# Nanobody swaps against a bacterial toxin

Target, a bacterial toxin: MKQIRFNQDKNKKLKLTRGISFDEIAEIIKKVKTTTIEHPNKERYPKQRILLAKIRNHIYAVPFVEEVEYIFLKTIYPSEKYTKKLLKVK

Starting nanobody, numbered sequentially: QVQLVESGGGLVQAGGSLRLSCAASESLSSFEDIGWFRQAPGPEREFVATIDGEYGGLYYRNSVKGRFTISRDNAKNTVYLQMNNMKPEDTAVYYCAADLKNDGKISLEDLYWGQGTQVTVSS

Folding the sequences together gives this model.
Amino acid sequence: MKQIRFNQDKNKKLKLTRGISFDEIAEIIKKVKTTTIEHPNKERYPKQRILLAKIRNHIYAVPFVEEVEYIFLKTIYPSEKYTKKLLKVK
Amino acid sequence: QVQLVESGGGLVQAGGSLRLSCAASESLSSFEDIGWFRQAPGPEREFVATIDGEYGGLYYRNSVKGRFTISRDNAKNTVYLQMNNMKPEDTAVYYCAADLKNDGKISLEDLYWGQGTQVTVSS
Repeated sequence: MKQIRFNQDKNKKLKLTRGISFDEIAEIIKKVKTTTIEHPNKERYPKQRILLAKIRNHIYAVPFVEEVEYIFLKTIYPSEKYTKKLLKVK
Repeated sequence: QVQLVESGGGLVQAGGSLRLSCAASESLSSFEDIGWFRQAPGPEREFVATIDGEYGGLYYRNSVKGRFTISRDNAKNTVYLQMNNMKPEDTAVYYCAADLKNDGKISLEDLYWGQGTQVTVSS
């Protein structure tokens, strides 16, 4: 498993304004195999891929860049598409 | 300088509903995150719900999921919090808060804050 890196200031802001953190994502990645998909906006984000992580009955998308020895997490946002698709939320 | 003005607070009985509005002095597209925090007597302000400007993601504190809905009207530069099935523990001063894109600020003190609006839920 590659090292997981992220911007610490962004992590603090995510905790403060979204109630979610890269620390939570890192723990999920360490414990379970996560699904990775291509970024839907390759024109704007050509080198980013997306991890899908389940947190408290929702699927979150985590854009990241993969390097030789680490992955770098960019942000965290909810995916309603994959929440419905993967969790069968009514 | 960003200005945020809350309205819509008041008294509601448990199980009732209330809608808060936050009018921003700038386009909502200027904000990385904009949304709602609340403060009951004693503890620090706590996150309630926000919208991000990049992906349109909605974020909720666990205790309000399914009961509260955050939304926006870009033409009016206004963010709303629809609060349904309200409980006495929702009693607090509700604050609108936002940060600007690309300004590098990371602490609660560095957010732009409204003046707050009191919400009281009686049993």

All structures and effects on binding here are computed predictions, not measurements.

## Variant 1

Problem: How does Y55->R + S107->Y, in CDR2 and CDR3, compare with the starting nanobody?

Solution: It scores below the start, which remains the incumbent. Binder Y55 rests on target Y77, while S107 has no consistent partner. The variant cannot be placed reliably, so the cause is unclear.

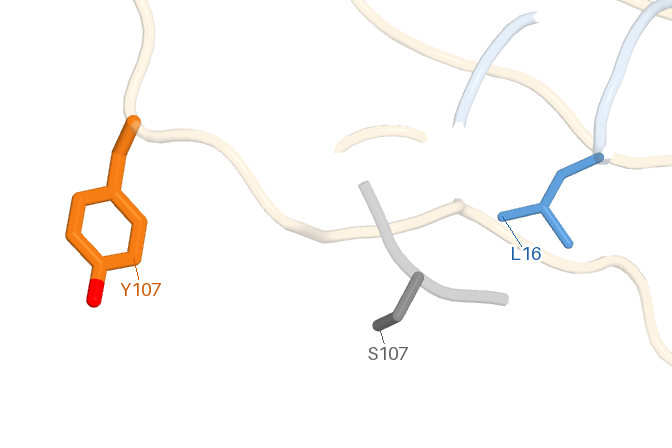
S107->Y near target L16, overlaid on the earlier pose, with the old side chain gray, the new orange and target residues blue. In every panel, a dashed line is a polar contact in that particular model; some don't hold up in repeat predictions, and the text doesn't count them.

## Variant 2

Problem: What does D52->Y + Y59->E do in CDR2?

Solution: It is expected to hurt greatly. Binder D52 lies against target R18, and Y59 hydrogen-bonds to that arginine while touching target Y77 and P78. No dependable pose emerges; either swap could disturb this cluster.

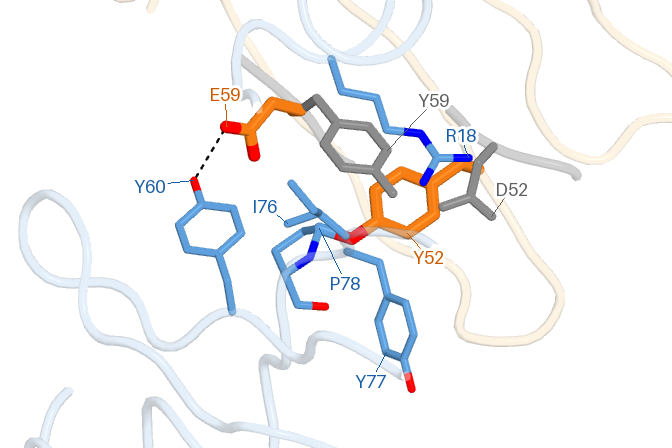
D52->Y + Y59->E with target R18, Y77 and P78.

## Variant 3

Problem: How does K101->P + I106->V fare in CDR3?

Solution: The predicted effect is positive, and this becomes the incumbent. Binder position 101 has no regular target contact before or after. The smaller V106 keeps isoleucine's contact with target D9 and adds K12, while the salt bridge to target K13 passes from binder E32 to D103. Proline may stiffen the loop, but neither swap is tested alone.

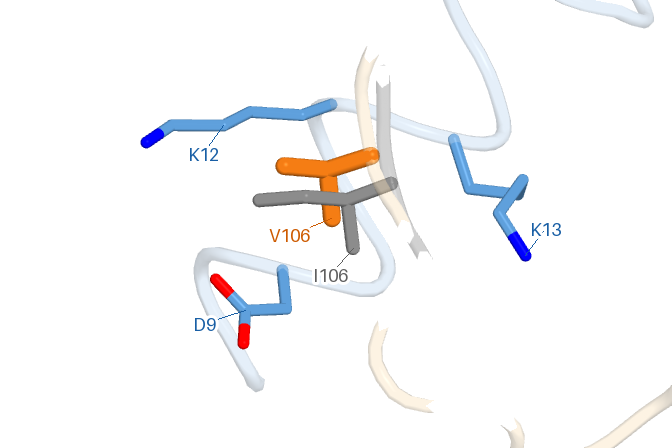
I106->V with target D9, K12 and K13.

## Variant 4

Problem: What happens with S107->Y alone in CDR3?

Solution: It is computed to be favorable and is carried forward. Serine grazes target L16; tyrosine brushes both K12 and L16, and binder L111 now meets target T17. These light contacts only partly explain the gain, which may reflect how the loop settles against the target helix.

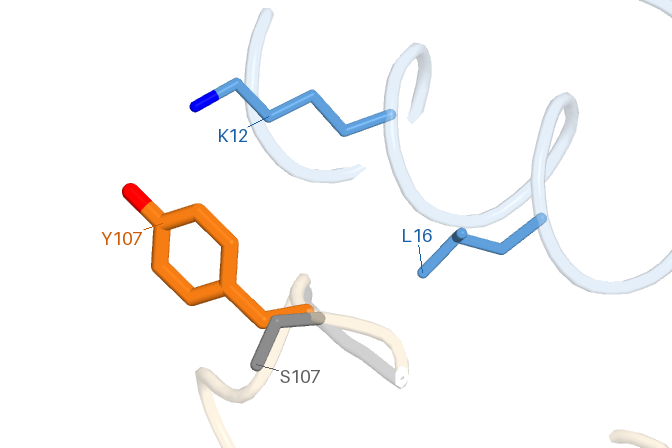
S107->Y with target K12 and L16.

## Variant 5

Problem: What follows from Y59->K in CDR2?

Solution: It is predicted to be severely damaging. Tyrosine hydrogen-bonds to target R18 and spans R18, Y77 and P78. Lysine yields no reliable pose, plausibly because it removes the broad ring and brings positive charge toward an arginine.

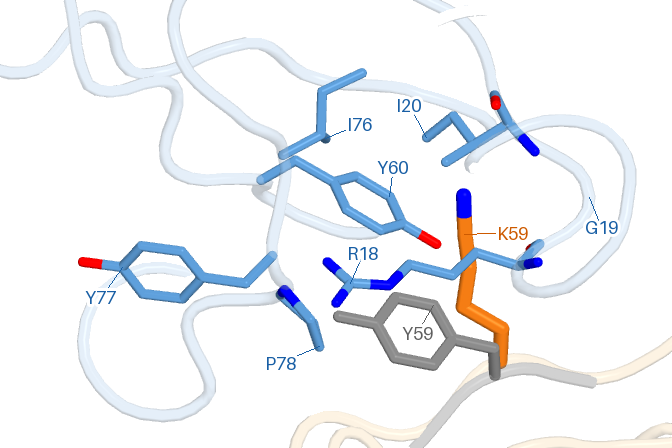
Y59->K overlaid on the earlier pose, near target R18, Y77 and P78.

## Variant 6

Problem: How does E32->R + Y55->L, in CDR1 and CDR2, perform?

Solution: It scores far below the incumbent. Binder E32 forms a salt bridge with target K10; arginine instead touches K13 and hydrogen-bonds to T17, but approaches the like-charged R18. Leucine at 55 loses target Y77, and binder E54 loses its hydrogen bond to target Y45. Repulsion and lost contacts may both outweigh a new salt bridge from binder D52 to target R18.

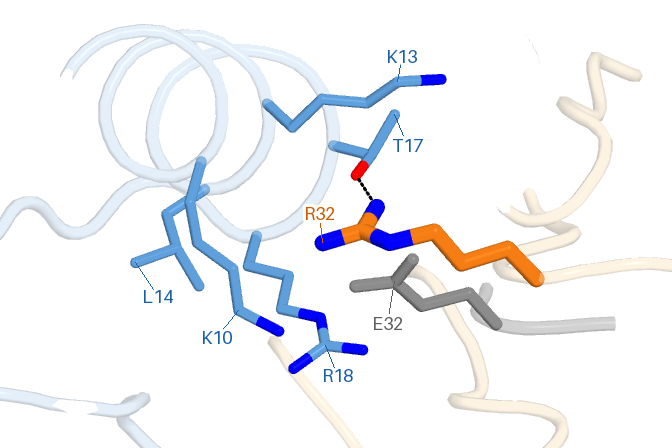
E32->R with target K10, K13, T17 and R18.

## Variant 7

Problem: What is the effect of G57->E + V106->S, in CDR2 and CDR3?

Solution: The predicted effect is strongly negative. Binder G57 skims target P78, and V106 rests against target D9 and K12. The variant's pose is uncertain; an added charge beside proline or the loss of valine's nonpolar surface could be responsible.

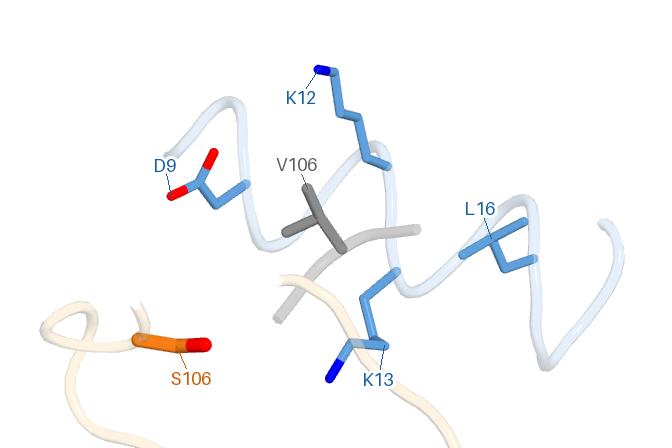
V106->S overlaid on the earlier pose, near target D9, K12 and K13.

## Variant 8

Problem: How does G57->M fare in CDR2?

Solution: It is expected to hurt. Methionine reaches target Y77 and P78, where glycine only grazes P78, but binder D52 loses contact with target R18. The loop may need glycine's small size or flexibility more than extra contact.

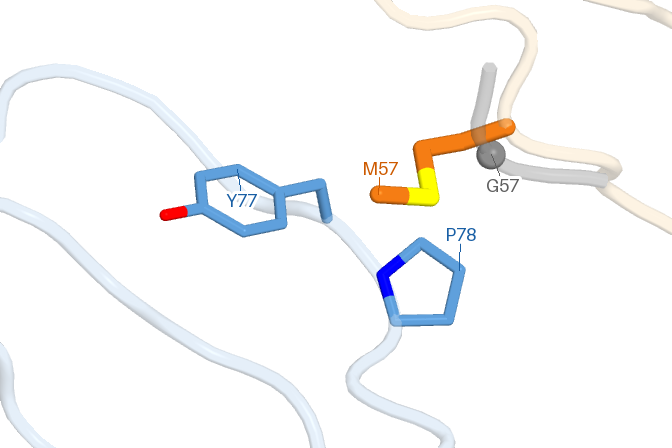
G57->M with target Y77 and P78.

## Variant 9

Problem: What does Y55->R + D99->L do in CDR2 and CDR3?

Solution: It is predicted to be advantageous and becomes the incumbent. Binder R55 keeps the contact with target Y77. L99 gives up aspartate's salt bridge to target K13 but still lies against it, perhaps along lysine's hydrocarbon stem. Binder E32 now bridges to K13 while D103 lets go, and N102 adds a backbone hydrogen bond to that lysine. Binder E54's bond to target Y45 disappears. Neither swap can take sole credit.

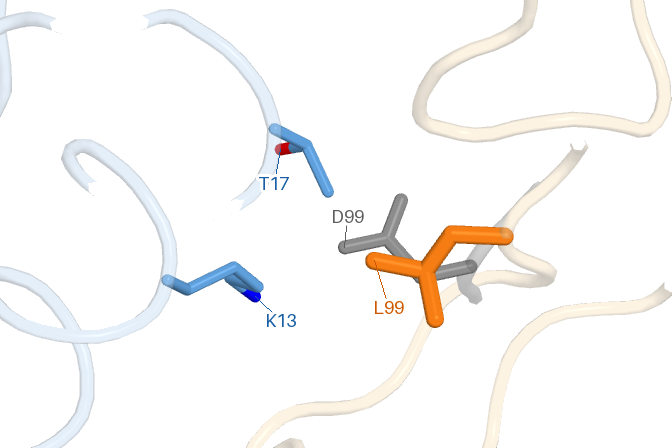
D99->L with target K13 and T17.

## Variant 10

Problem: How does D33->E + T50->Q, in CDR1 and CDR2, compare?

Solution: It is computed to be highly unfavorable. Binder D33 hydrogen-bonds to target T17 and forms a salt bridge with R18, while binder T50 bonds to T17's backbone. No trustworthy pose results, suggesting that longer side chains may not fit here even when they stay polar.

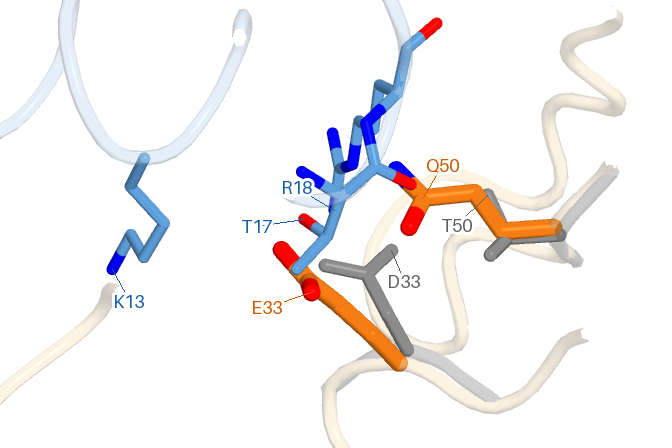
D33->E + T50->Q overlaid on the earlier pose, near target T17 and R18.

## Variant 11

Problem: What comes of L58->V + Y107->N, in CDR2 and CDR3?

Solution: It is predicted to be tolerated, scoring about level, and the incumbent stays. Binder position 58 still skims target P78; position 107 still brushes target L16 but no longer K12. Binder Y59 gains target I20 and Y60, while binder N102 loses its bond to target K13. These and other shifts apparently balance.

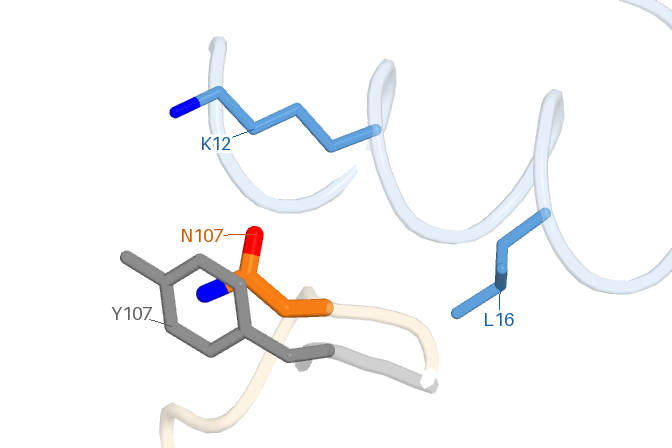
Y107->N with target K12 and L16.

## Variant 12

Problem: What does T50->V do in CDR2?

Solution: The variant scores far below the incumbent and has no reliable pose. Valine matches threonine's shape but lacks its hydroxyl, so losing the hydrogen bond to target T17's backbone is the likely cause.

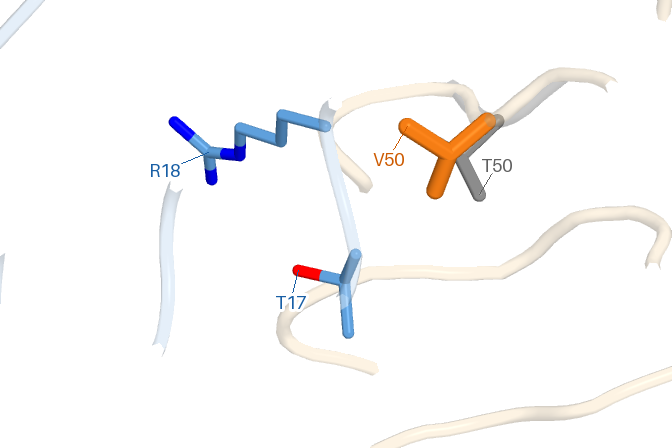
T50->V overlaid on the earlier pose, near target T17 and R18.

## Variant 13

Problem: How does E32->Y + G57->Y, in CDR1 and CDR2, fare?

Solution: The predicted effect is negative. Binder Y32 trades the salt bridge with target K13 for a hydrogen bond to K10 and contact with K13 and R18. Y57 reaches target Y77 and P78, but binder R55 loses Y77 and binder N62 loses its bond to target R56. As with methionine, bulk at 57 may unsettle its neighbors, though the lost charge could also matter.

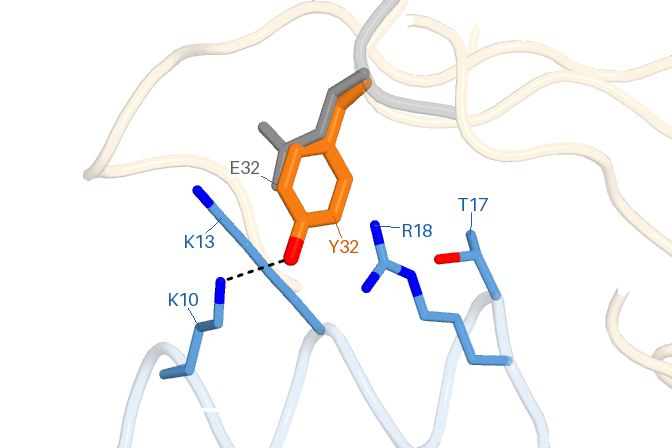
E32->Y with target K10, K13 and R18.

## Variant 14

Problem: What happens with Y59->N in CDR2?

Solution: It is expected to hurt badly, leaving the pose unresolved. Asparagine can hydrogen-bond but is probably too short to span target R18, Y77 and P78 as tyrosine does. Because it is neutral, charge alone is unlikely to explain the earlier losses here.

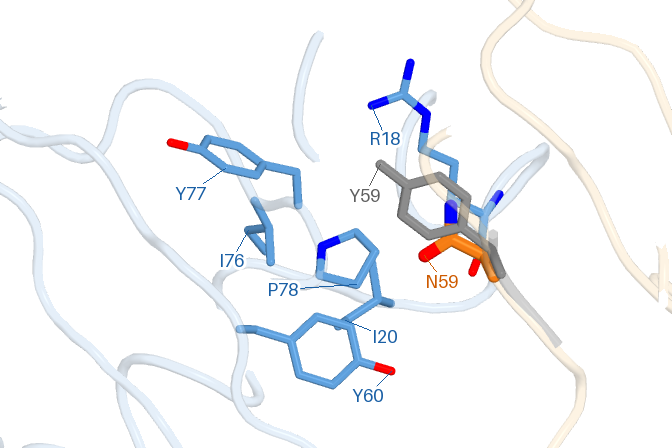
Y59->N overlaid on the earlier pose, near target R18, Y77 and P78.

## Variant 15

Problem: How does T50->S + Y59->F perform in CDR2?

Solution: It scores below the incumbent. Serine retains the bond to target T17's backbone. Phenylalanine keeps target R18, Y77 and P78 and adds I20 and Y60, but cannot hydrogen-bond to R18. Keeping the hydroxyl at 50 and the ring at 59 may explain the milder loss than with other swaps at these positions.

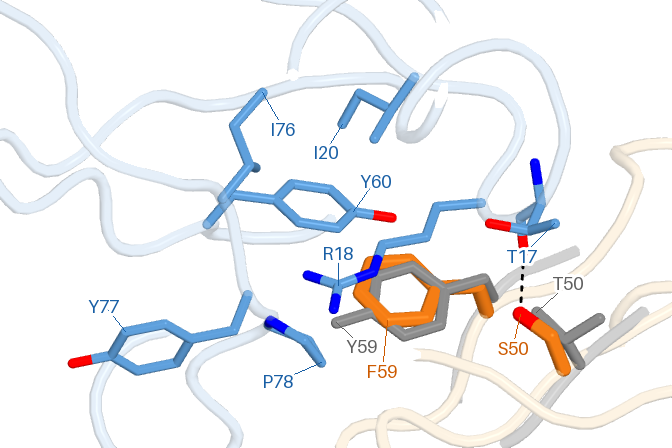
T50->S + Y59->F with target T17, R18, Y77 and P78.

## Variant 16

Problem: What is the effect of D52->N + V106->A, in CDR2 and CDR3?

Solution: It is predicted to be very damaging. Binder N52 only grazes target R18, which aspartate lies against. A106 still touches target K13, as the incumbent's valine does, and binder Y59 gains a bond to target I76's backbone. Lost negative charge and a smaller nonpolar surface may contribute, but these modest changes hardly explain so large a drop.

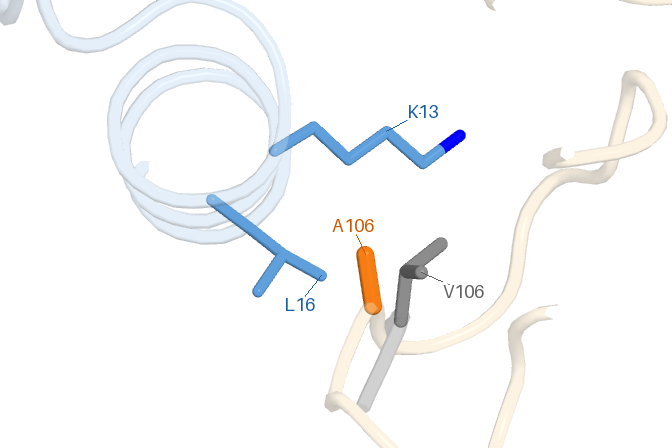
V106->A with target K13 and L16.

## What this target wants

Variant 9 is the best overall, carrying Y55->R + D99->L + K101->P + I106->V + S107->Y. It scores far above the start, with a confidently predicted interface.

Final sequence: QVQLVESGGGLVQAGGSLRLSCAASESLSSFEDIGWFRQAPGPEREFVATIDGERGGLYYRNSVKGRFTISRDNAKNTVYLQMNNMKPEDTAVYYCAALLPNDGKVYLEDLYWGQGTQVTVSS

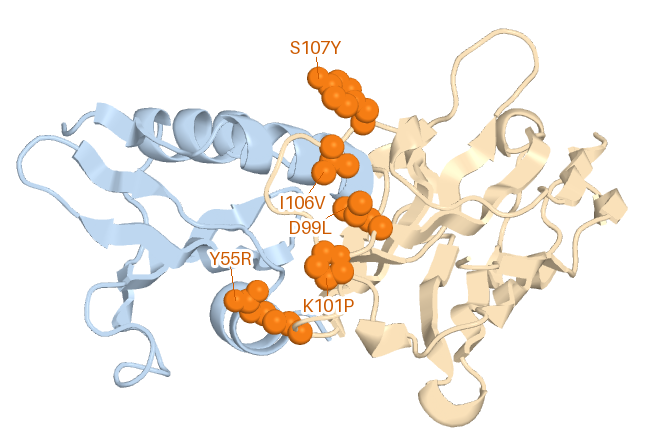
The final complex, with the target pale blue, the binder pale orange and side chains differing from the start as orange spheres.

The predictions favor a close fit around target T17 and R18. On the binder, that means tyrosine's ring and hydroxyl at 59, a small hydroxyl-bearing residue at 50, and short acids at 33 and 52, although those acids are changed only in paired swaps. Framework F37 and F47 supply further contact, untested by any swap.

Along the target helix, the favored design meets K13 with binder E32's negative charge and the nonpolar L99 and V106, while L108 and L111 cover target L16 and T17. Binder position 55 reaches target Y77 with either tyrosine or arginine, and 58 and 107 appear to allow some variation.

The predictions argue against removing the ring at 59 or the hydroxyl at 50, adding bulk at 57, and, less certainly, placing positive charge at 32 or shrinking 106 below valine.